# Side-chain replacements in an antibody Fv against a Bradyrhizobium DUF6894 protein

The surface this antibody covers combines one face of a helix, neighbouring strands and adjoining loops, with aromatic and aliphatic side chains lying among charges of both signs. It belongs to a DUF6894 domain-containing protein from Bradyrhizobium, and the sequence used may represent a single domain.

Target: MRFYFDYQDSAGIILDDQGEELSDLAAARDAAMRYLAEGIRDHSPSGLTDKLSVFVRTRDVPIMTVSATIEVTAATPSGIDRKLS

Starting Fv: VH: QVQLVQSGAEVKKPGASVKVSCKASGYTSPNDLIHWVRQAPGQGLEWMGRIILGSPVRKYAPRLQDRVTMTRDTSTSTVYMELSSLRSEDTAVYYCARDVEERSIVMKYWGQGTTVTVSS VL: DVVMTQSPLSLPVTLGQPASISCKSSQSLVDDDGEIYLNWFQQRPGQSPRRLIYEASKRSSGVPDRFSGSGSGTDFTLKISRVEAEDVGVYYCMQSFATPYTFGQGTRLEIK

Backbone model:
């Protein structure tokens, strides 16, 4: 069965025109998870929160979505100011 | 008019790594596929993997997946292929190849090739 | 992996005569929509490969009409109707149906 892996981030969506021949849904899920992991590795944050998604489909039929949310949180200053209050 | 220009020849020792670049010029699209194919001296062609220019979607040949990494720099329209733990049998010409016209057409445009020599 | 087998591996041809190269795959290269994932490449001496044929039978732009491809399923053929001196080189079939993409061993065409 041929599966297609469309990728989305804050810049937009990139459609997979070629696809991959894979044996089953488990293989497609595993591939989607690998692509998502590569997206996280390659990601240059544009802000403090981003969402990355890989949409798995056959030619015309949506199958599943794998997604990740990336959050950048600044270190919290110490709560030492309680002594002043 | 599409051109693919690869980085220059490299000589490496066994166990080292090599990183070959492939710069695309002309009309580019974020969904363009870049393939890497190598050819050992006097031998046939071996597909190493593919990467989409604007997406993390990529696939490696199983024989090489533990040693190959393909990355991209969309700001310069450049892709990279890095092969680690080099062996003498990795001596080859390394080509990048690209398709920009139809999704079922592969490897329409080819780079000039990069010779990588692995010798003790 | 899909195995691609070319024959002959060496093909000496008289100028102006036809040439024929066979390529067989270890599994069908046709998807559920009937699309055929078989490609032919030419590599002239000292040059990068050049795509000649895609989808088994479609010529790439700039490829002379003396080149034609045929076949479906597992059996494919590249034909040159009249061989010219510029046709010297190695010809590869390649499947793009399933990763890893795989090439035939190559057929060396020479003028005898």
């Amino acid at each position: 069965m041929r599966f297609y892996f469309d990728y989305q981030d804050s810049a937009g969506i990139i459609l997979d025109d070629q696809g991959e021949e894979l044996s089953d849904l488990a293989a497609a899920r595993d591939a989607a998870m690998r692509y998502l992991a590569e997206g996280i590795r390659d990601h240059s944050p544009s802000g403090l929160t981003d969402k990355l998604s890989v949409f798995v489909r056959t030619r015309d039929v949506p199958i599943m979505t794998v997604s990740a949310t990336i959050e950048v949180t600044a270190a919290t200053p110490s709560g030492i100011d309680r002594k002043l209050s | 008019q599409v051109q693919l220009v690869q980085s220059g020849a490299e000589v490496k020792k066994p166990g080292a790594s090599v990183k070959v670049s492939c710069k695309a010029s002309g009309y580019t699209s974020p969904n363009d596929l870049i393939h890497w194919v190598r050819q050992a001296p006097g031998q046939g062609l071996e597909w190493m993997g593919r990467i989409i220019l604007g997406s993390p979607v990529r696939k490696y040949a199983p024989r090489l997946q533990d040693r190959v990494t393909m990355t991209r720099d969309t700001s310069t329209s450049t892709v990279y292929m890095e092969l680690s733990s080099l062996r003498s049998e990795d001596t080859a010409v390394y080509y990048c190849a690209r398709d920009v016209e139809e999704r079922s057409i592969v490897m329409k445009y080819w780079g000039q090739g990069t010779t990588v020599t692995v010798s003790s | 992996d899909v195995v691609m087998t070319q024959s002959p591996l060496s093909l000496p041809v008289t100028l102006g005569q036809p040439a024929s190269i066979s390529c067989k795959s270890s599994q069908s290269l046709v998807d559920d929509d009937g699309e055929i994932y078989l490609n032919w490449f030419q590599q002239r001496p000292g040059q990068s490969p050049r795509r000649l044929i895609y989808e088994a039978s479609k010529r790439s732009s700039g490829v002379p009409d003396r080149f034609s491809g045929s076949g479906s399923g597992t059996d494919f053929t590249l034909k040159i109707s009249r061989v010219e001196a510029e046709d010297v080189g190695v010809y590869y079939c390649m499947q793009s149906f399933a990763t890893p993409y795989t090439f035939g061993q190559g057929t060396r065409l020479e003028i005898k």

All structures here, and all verdicts on whether binding rises, falls or holds, are computed rather than measured. Binder residues carry H: for the heavy chain or L: for the light, and target residues have no prefix. Numbering is sequential along each chain, not by an antibody scheme. Each design is made from and compared with the parent, the best design up to that point.

## Design 1: L:T99N

In this model, L:T99N appears to leave the Fv no better or worse at binding. The CDR-L3 threonine only grazes Glu20, and asparagine finds no lasting partner, so little seems to be at stake. The parent stays.

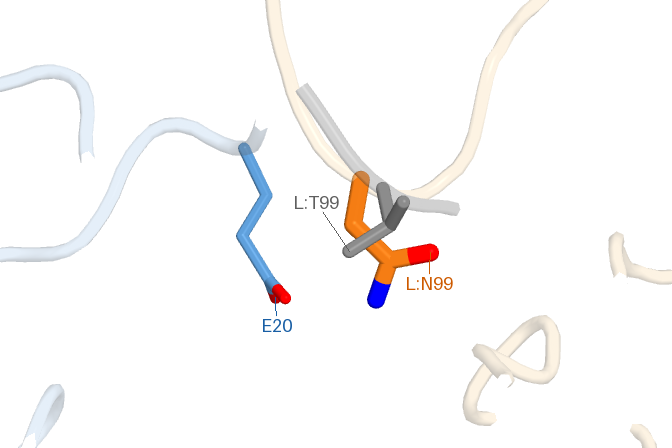
L:T99N beside Glu20, with the old side chain gray, the new one orange and target residues blue. In every panel, a dashed line is a polar contact in that particular model; the text goes by what most predictions agree on, which may be fewer bonds.

## Design 2: H:D99N and L:E35D

Next to the parent, the variant with H:D99N and L:E35D is predicted to bind better. Neither original residue holds a steady target contact. Now H:Asn99 in CDR-H3 hydrogen-bonds to Gln18, and L:Asp35 in CDR-L1 forms a salt bridge with Arg59. The neutral amide may suit glutamine, and the shorter acid may place its charge better, but their contributions cannot be separated. Both are carried forward.

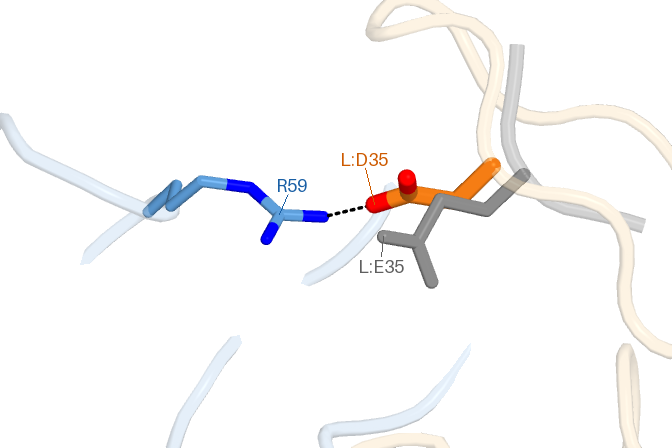
L:E35D with target Arg59.

## Design 3: H:V100G

The H:V100G variant is predicted to bind less avidly than the parent. Neither residue at this CDR-H3 position engages the target steadily, so contacts do not explain the loss. Glycine may alter the loop's preferred shape. Valine stays in the parent.

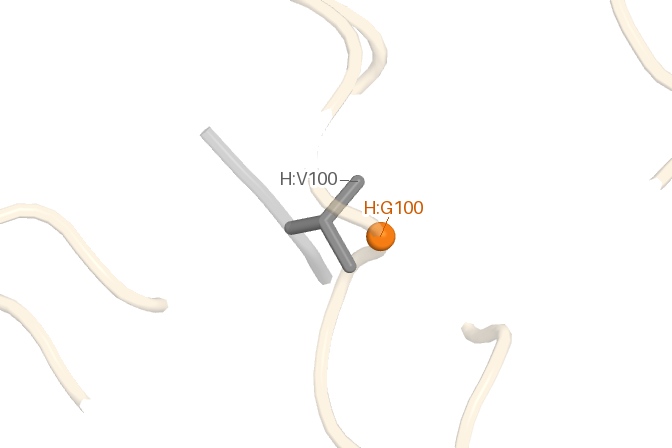
H:V100G, with the parent laid onto the variant's pose and no target residue near enough to draw.

## Design 4: L:D31E

L:D31E likely makes the Fv a looser binder than the parent in the model. The CDR-L1 aspartate pairs with Arg59. The longer glutamate keeps that bridge and adds packing and a salt bridge with Arg2, but also approaches Glu21. Repulsion there, or the cost of ordering a longer side chain, may outweigh the gain. The replacement is dropped.

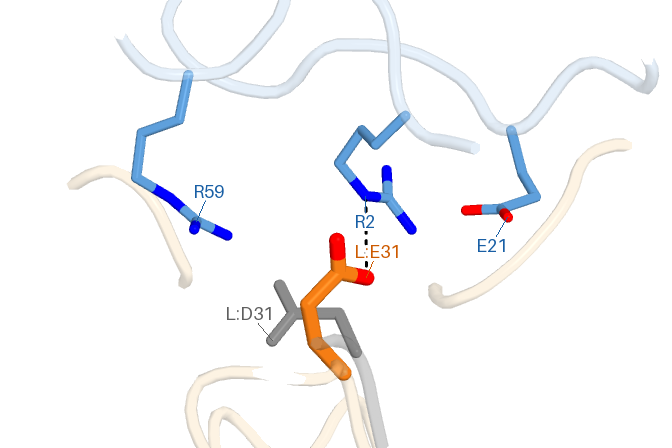
L:D31E among target Arg2, Glu21 and Arg59.

## Design 5: H:I105S

As modelled, H:I105S leaves the Fv better at binding. Neither isoleucine nor serine makes a persistent target contact, so any benefit of the small polar side chain is presumably indirect, perhaps through the conformation of CDR-H3. This design becomes the parent.

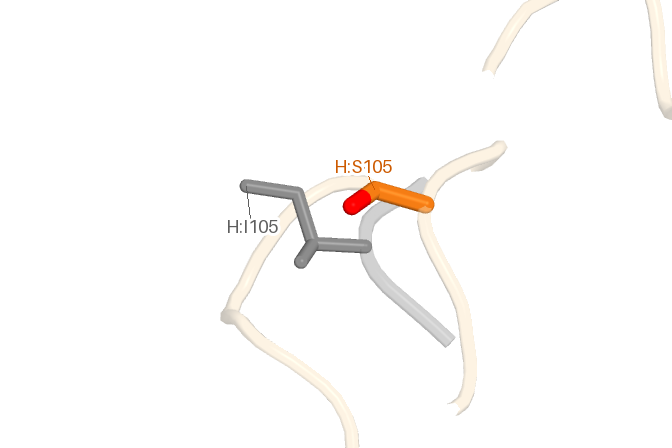
H:I105S, with no target residue close enough to show.

## Design 6: H:P30V

The H:P30V variant and the parent are predicted to bind about equally well. Proline and valine both offer a compact nonpolar surface from CDR-H1 to Ile14. Neighbouring H:Asn31 gains a hydrogen bond to the Leu15 backbone without evident benefit, and proline is retained.

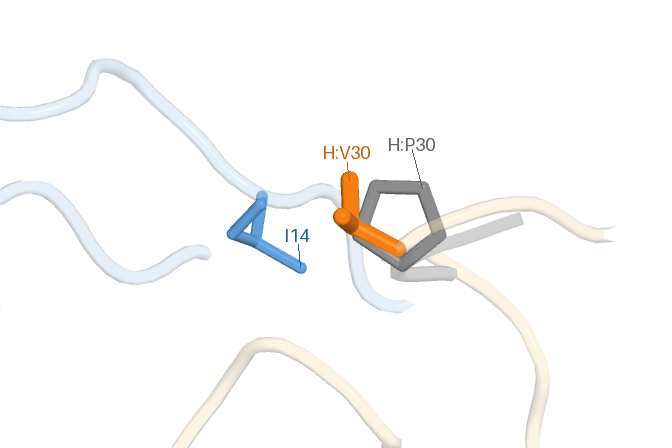
H:P30V beside target Ile14.

## Design 7: H:G54P and H:R103E

The variant with H:G54P and H:R103E is expected to bind far less avidly than the parent. In the parent, H:Gly54 of CDR-H2 brushes Tyr7 and Ile14, while H:Arg103 of CDR-H3 lies against Arg59 despite their like charges. The variant cannot be placed reliably on the target, so its contacts are unknown. Charge reversal looks attractive on paper, and proline may distort a turn that glycine allows, but either replacement could be responsible. Neither is kept.

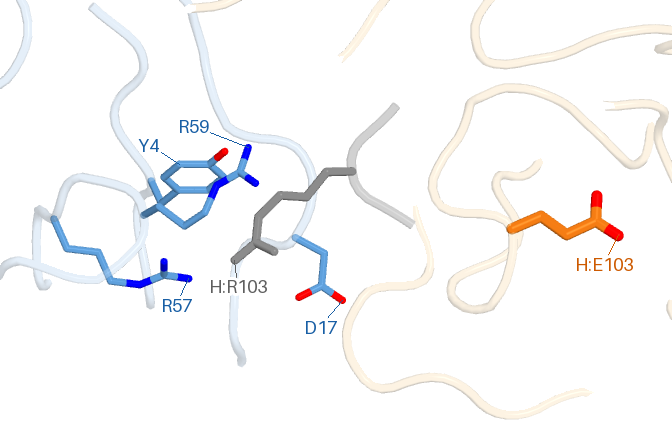
H:R103E, with the variant laid onto the parent's pose near target Tyr4, Asp17, Arg57 and Arg59.

## Design 8: H:G54S

H:G54S makes predicted binding neither tighter nor looser. Serine still skims Ile14. H:Asn31 gains hydrogen bonds to Asp17 and the Leu15 backbone, while H:Ser55 loses its packing against Tyr7, and these shifts may cancel. The parent is unchanged.

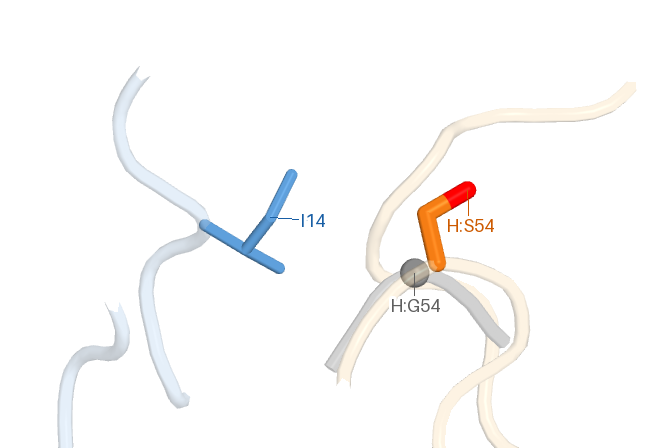
H:G54S near target Ile14.

## Design 9: H:E102D and L:Y37K

In this model, H:E102D with L:Y37K leaves the Fv far worse at binding. The CDR-H3 acid has no stable target contact at either length. In CDR-L1, L:Tyr37 rests against Arg2, whereas lysine finds no partner. Also lost are the packing of H:Ile52 on Asp16, the H:Asn99 bond to Gln18 and the L:Asp35 bridge to Arg59. Trading a ring for a positive charge near arginines is a plausible cause, though it is not isolated. The pair is discarded.

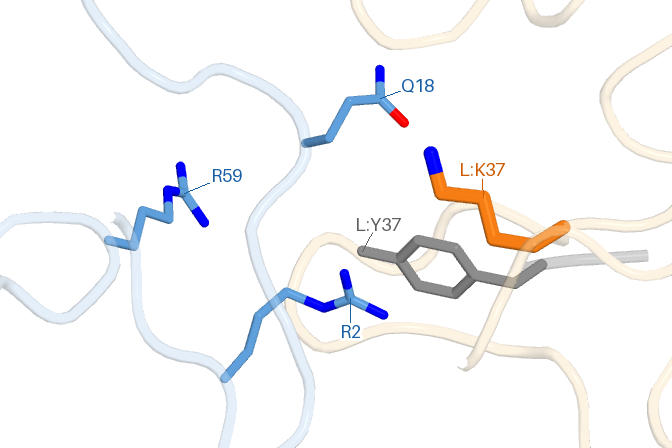
L:Y37K with target Arg2, Gln18 and Arg59.

## Design 10: H:S55K and L:F97L

Next to the parent, the variant with H:S55K and L:F97L is computed to bind much worse. Both positions keep their partners: H:Lys55 meets Tyr7 and Ile14, and L:Leu97 in CDR-L3 retains the packing on Glu21 and the backbone hydrogen bond to Arg2.

Elsewhere, H:Arg50 trades its bond to the Gly19 backbone for a bridge to Glu20, H:Ile52 and H:Arg58 lose their respective packing on Asp16 and Glu38, and H:Asn31 gains contacts with Leu15 and Asp17. This suggests a shifted fit, which either replacement might cause. The parent stands.

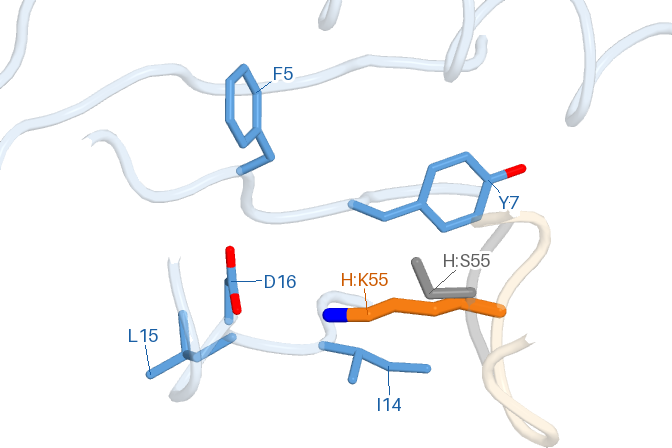
H:S55K among target Phe5, Tyr7, Ile14, Leu15 and Asp16.

## Design 11: H:P56V

The H:P56V variant is predicted to bind less avidly than the parent. The CDR-H2 proline fits against Tyr7 and the helix at Glu38 and Gly39. Valine keeps Tyr7 and Gly39 but exchanges Glu38 for Tyr35. Proline's ring may match the helix more closely or brace the loop, and it stays.

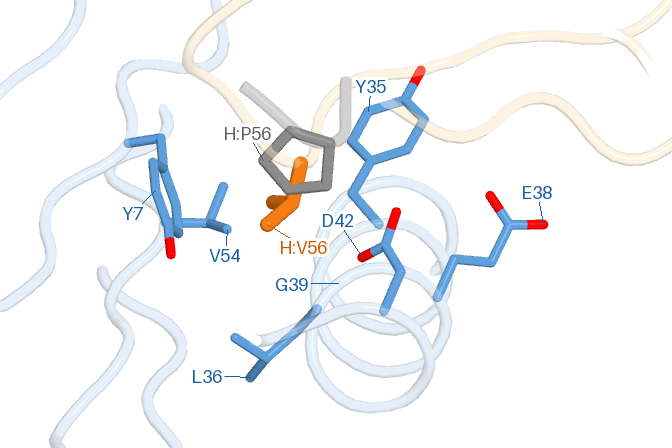
H:P56V with target residues including Tyr7, Tyr35, Glu38 and Gly39.

## Design 12: H:V57M and L:Y37E

Together, H:V57M and L:Y37E are expected to make a far looser binder. In CDR-H2, methionine extends valine's contact with Tyr35 to Phe5, but in CDR-L1 glutamate gives up tyrosine's contact with Arg2. L:Asp32 comes near the like-charged Glu21, and the links from H:Arg50 to Gly19, H:Ile52 to Asp16 and H:Asn99 to Gln18 disappear. Designs with either charge in place of L:Tyr37 fare badly, which suggests that the ring matters, although each carries a second replacement. Neither change is adopted.

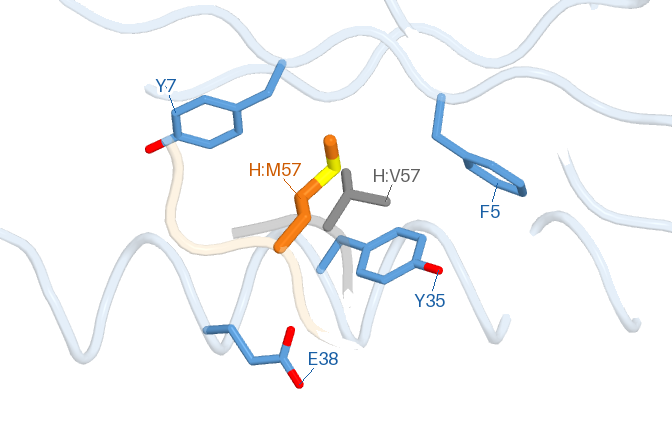
H:V57M with target Phe5, Tyr7, Tyr35 and Glu38.

## Design 13: H:V100G

In this model, H:V100G on the current parent appears to leave the Fv better at binding. Again, neither valine nor glycine has a lasting target contact to explain the result. This parent differs from that of design 3 only by H:I105S, so the effect of glycine seems to depend on the rest of CDR-H3. The replacement is carried forward.

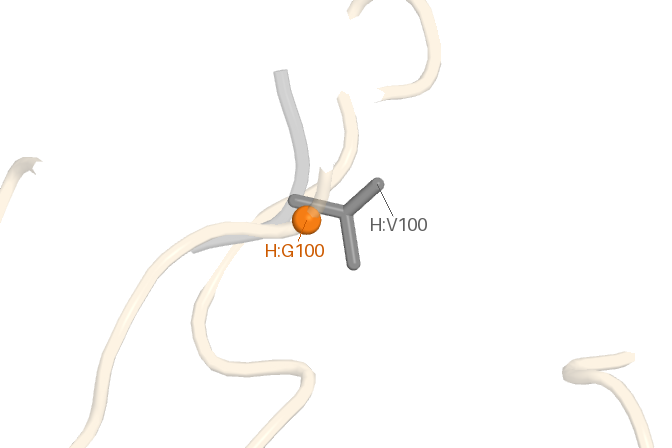
H:V100G, with no target residue within drawing range.

## Design 14: H:N31W

Compared with the parent, the H:N31W variant is predicted to bind worse. The CDR-H1 asparagine hydrogen-bonds to the Leu15 backbone, whereas tryptophan lies against Ile14 and Leu15. The added nonpolar surface apparently does not repay the loss of a well-placed polar bond. Asparagine remains.

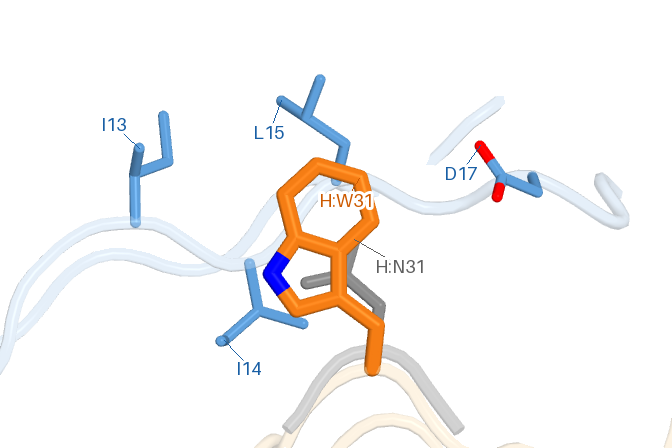
H:N31W beside target Ile13, Ile14, Leu15 and Asp17.

## Design 15: H:S55T

The H:S55T variant is expected to bind less avidly than the parent. Threonine touches Tyr7 and Ile14 as serine does, while H:Arg50 gains a bridge to Glu20 and H:Arg103 loses its packing on Arg59. The extra methyl group may nudge a close fit out of position, a reading also consistent with the lysine in design 10. Serine is kept.

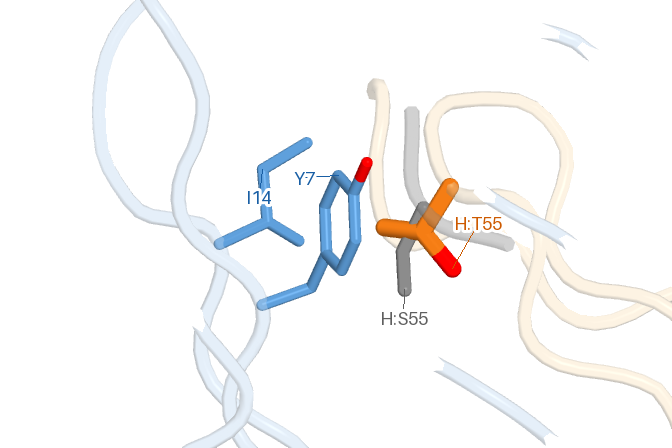
H:S55T with target Tyr7 and Ile14.

## Design 16: H:V57I

H:V57I likely makes the modelled Fv neither a tighter nor a looser binder. Isoleucine keeps Tyr35 and reaches Phe5, and H:Pro56 gains contact with Asp42. This aromatic patch seems to accept the extra carbon without rewarding it. The parent keeps valine.

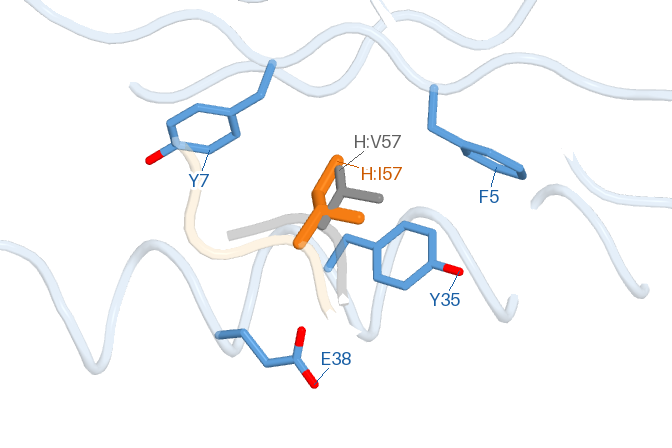
H:V57I among target Phe5, Tyr7, Tyr35 and Glu38.

## Design 17: H:L33I

As computed, H:L33I leaves the Fv no better or worse at binding. Both isomers rest against Gln18 from CDR-H1, and their equal size and similar chemistry probably make them interchangeable. Leucine stays.

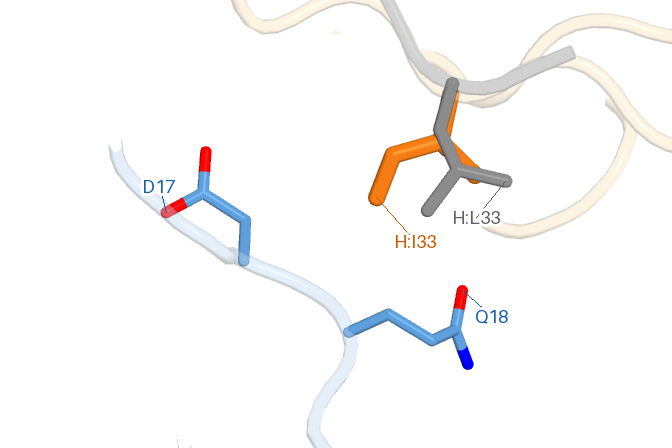
H:L33I beside target Asp17 and Gln18.

## Design 18: H:L33Y

Next to the parent, the H:L33Y variant is predicted to bind far worse. Tyrosine preserves the packing on Gln18 and adds a hydrogen bond to Asp16, but H:Arg50 loses its bond to the Gly19 backbone. The ring may be too bulky for a space that accepts leucine or isoleucine. It is not retained.

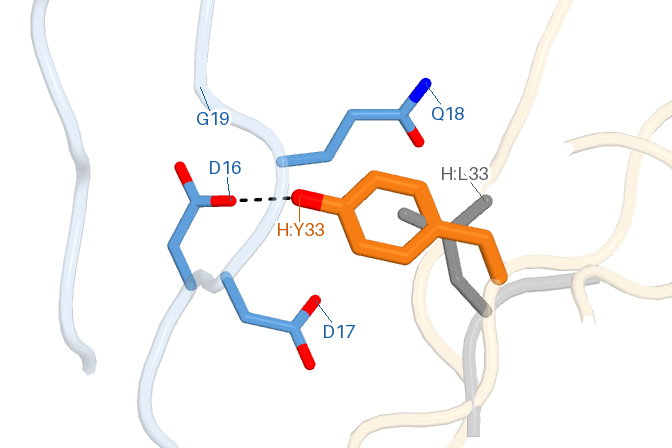
H:L33Y with target Asp16, Asp17, Gln18 and Gly19.

## The Fv with H:D99N, H:V100G, H:I105S and L:E35D

Design 13 is the best of the series. It is predicted to bind far better than the starting Fv, and its interface is modelled with moderate confidence.

Final Fv: VH: QVQLVQSGAEVKKPGASVKVSCKASGYTSPNDLIHWVRQAPGQGLEWMGRIILGSPVRKYAPRLQDRVTMTRDTSTSTVYMELSSLRSEDTAVYYCARNGEERSSVMKYWGQGTTVTVSS VL: DVVMTQSPLSLPVTLGQPASISCKSSQSLVDDDGDIYLNWFQQRPGQSPRRLIYEASKRSSGVPDRFSGSGSGTDFTLKISRVEAEDVGVYYCMQSFATPYTFGQGTRLEIK

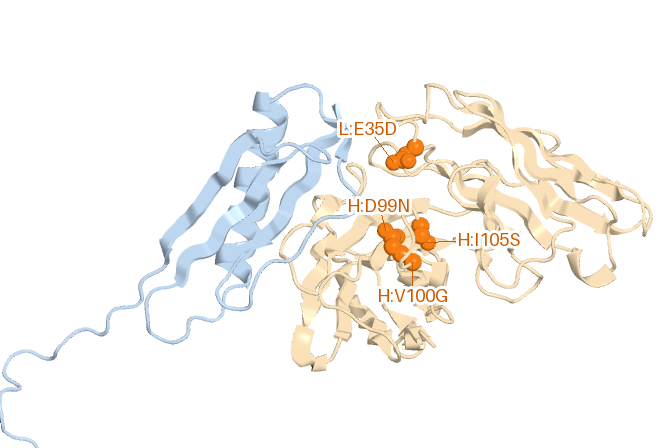
The final complex, with the target pale blue, the binder pale orange and side chains that differ from the start as orange spheres.

## What this target wants from a binder

Along the helix and around Tyr7, the predictions favor a compact CDR-H2: glycine or serine at H:54, serine at H:55, proline at H:56, and valine or isoleucine at H:57. Basic residues, not varied here, supply salt bridges from H:Arg58 to Glu38 and Asp42, H:Lys59 to Glu20, and framework H:Arg72 to Asp42.

From Ile14 to Gly19, they favor hydrogen bonds supported by modest nonpolar side chains. H:Asn31 and H:Arg50 engage the target backbone, while H:Asn99 and L:Tyr101 bond to Gln18. Proline or valine suits H:30, and leucine or isoleucine suits H:33.

At the target's arginines, the favored design surrounds Arg59 with the short acids L:Asp31, L:Asp33 and L:Asp35, and holds Arg2 with L:Tyr37 and a backbone hydrogen bond involving L:Phe97. Away from direct contact, serine is preferred at H:105, and glycine at H:100 helps only with that serine present.

The predictions argue against large aromatics at H:31 or H:33, extra bulk at H:55, valine at H:56 and a longer acid at L:31. Less certainly, because the evidence comes from paired replacements, they disfavor a charge at L:37 and proline at H:54. On this surface, an added contact is often worth less than preserving the fit around it.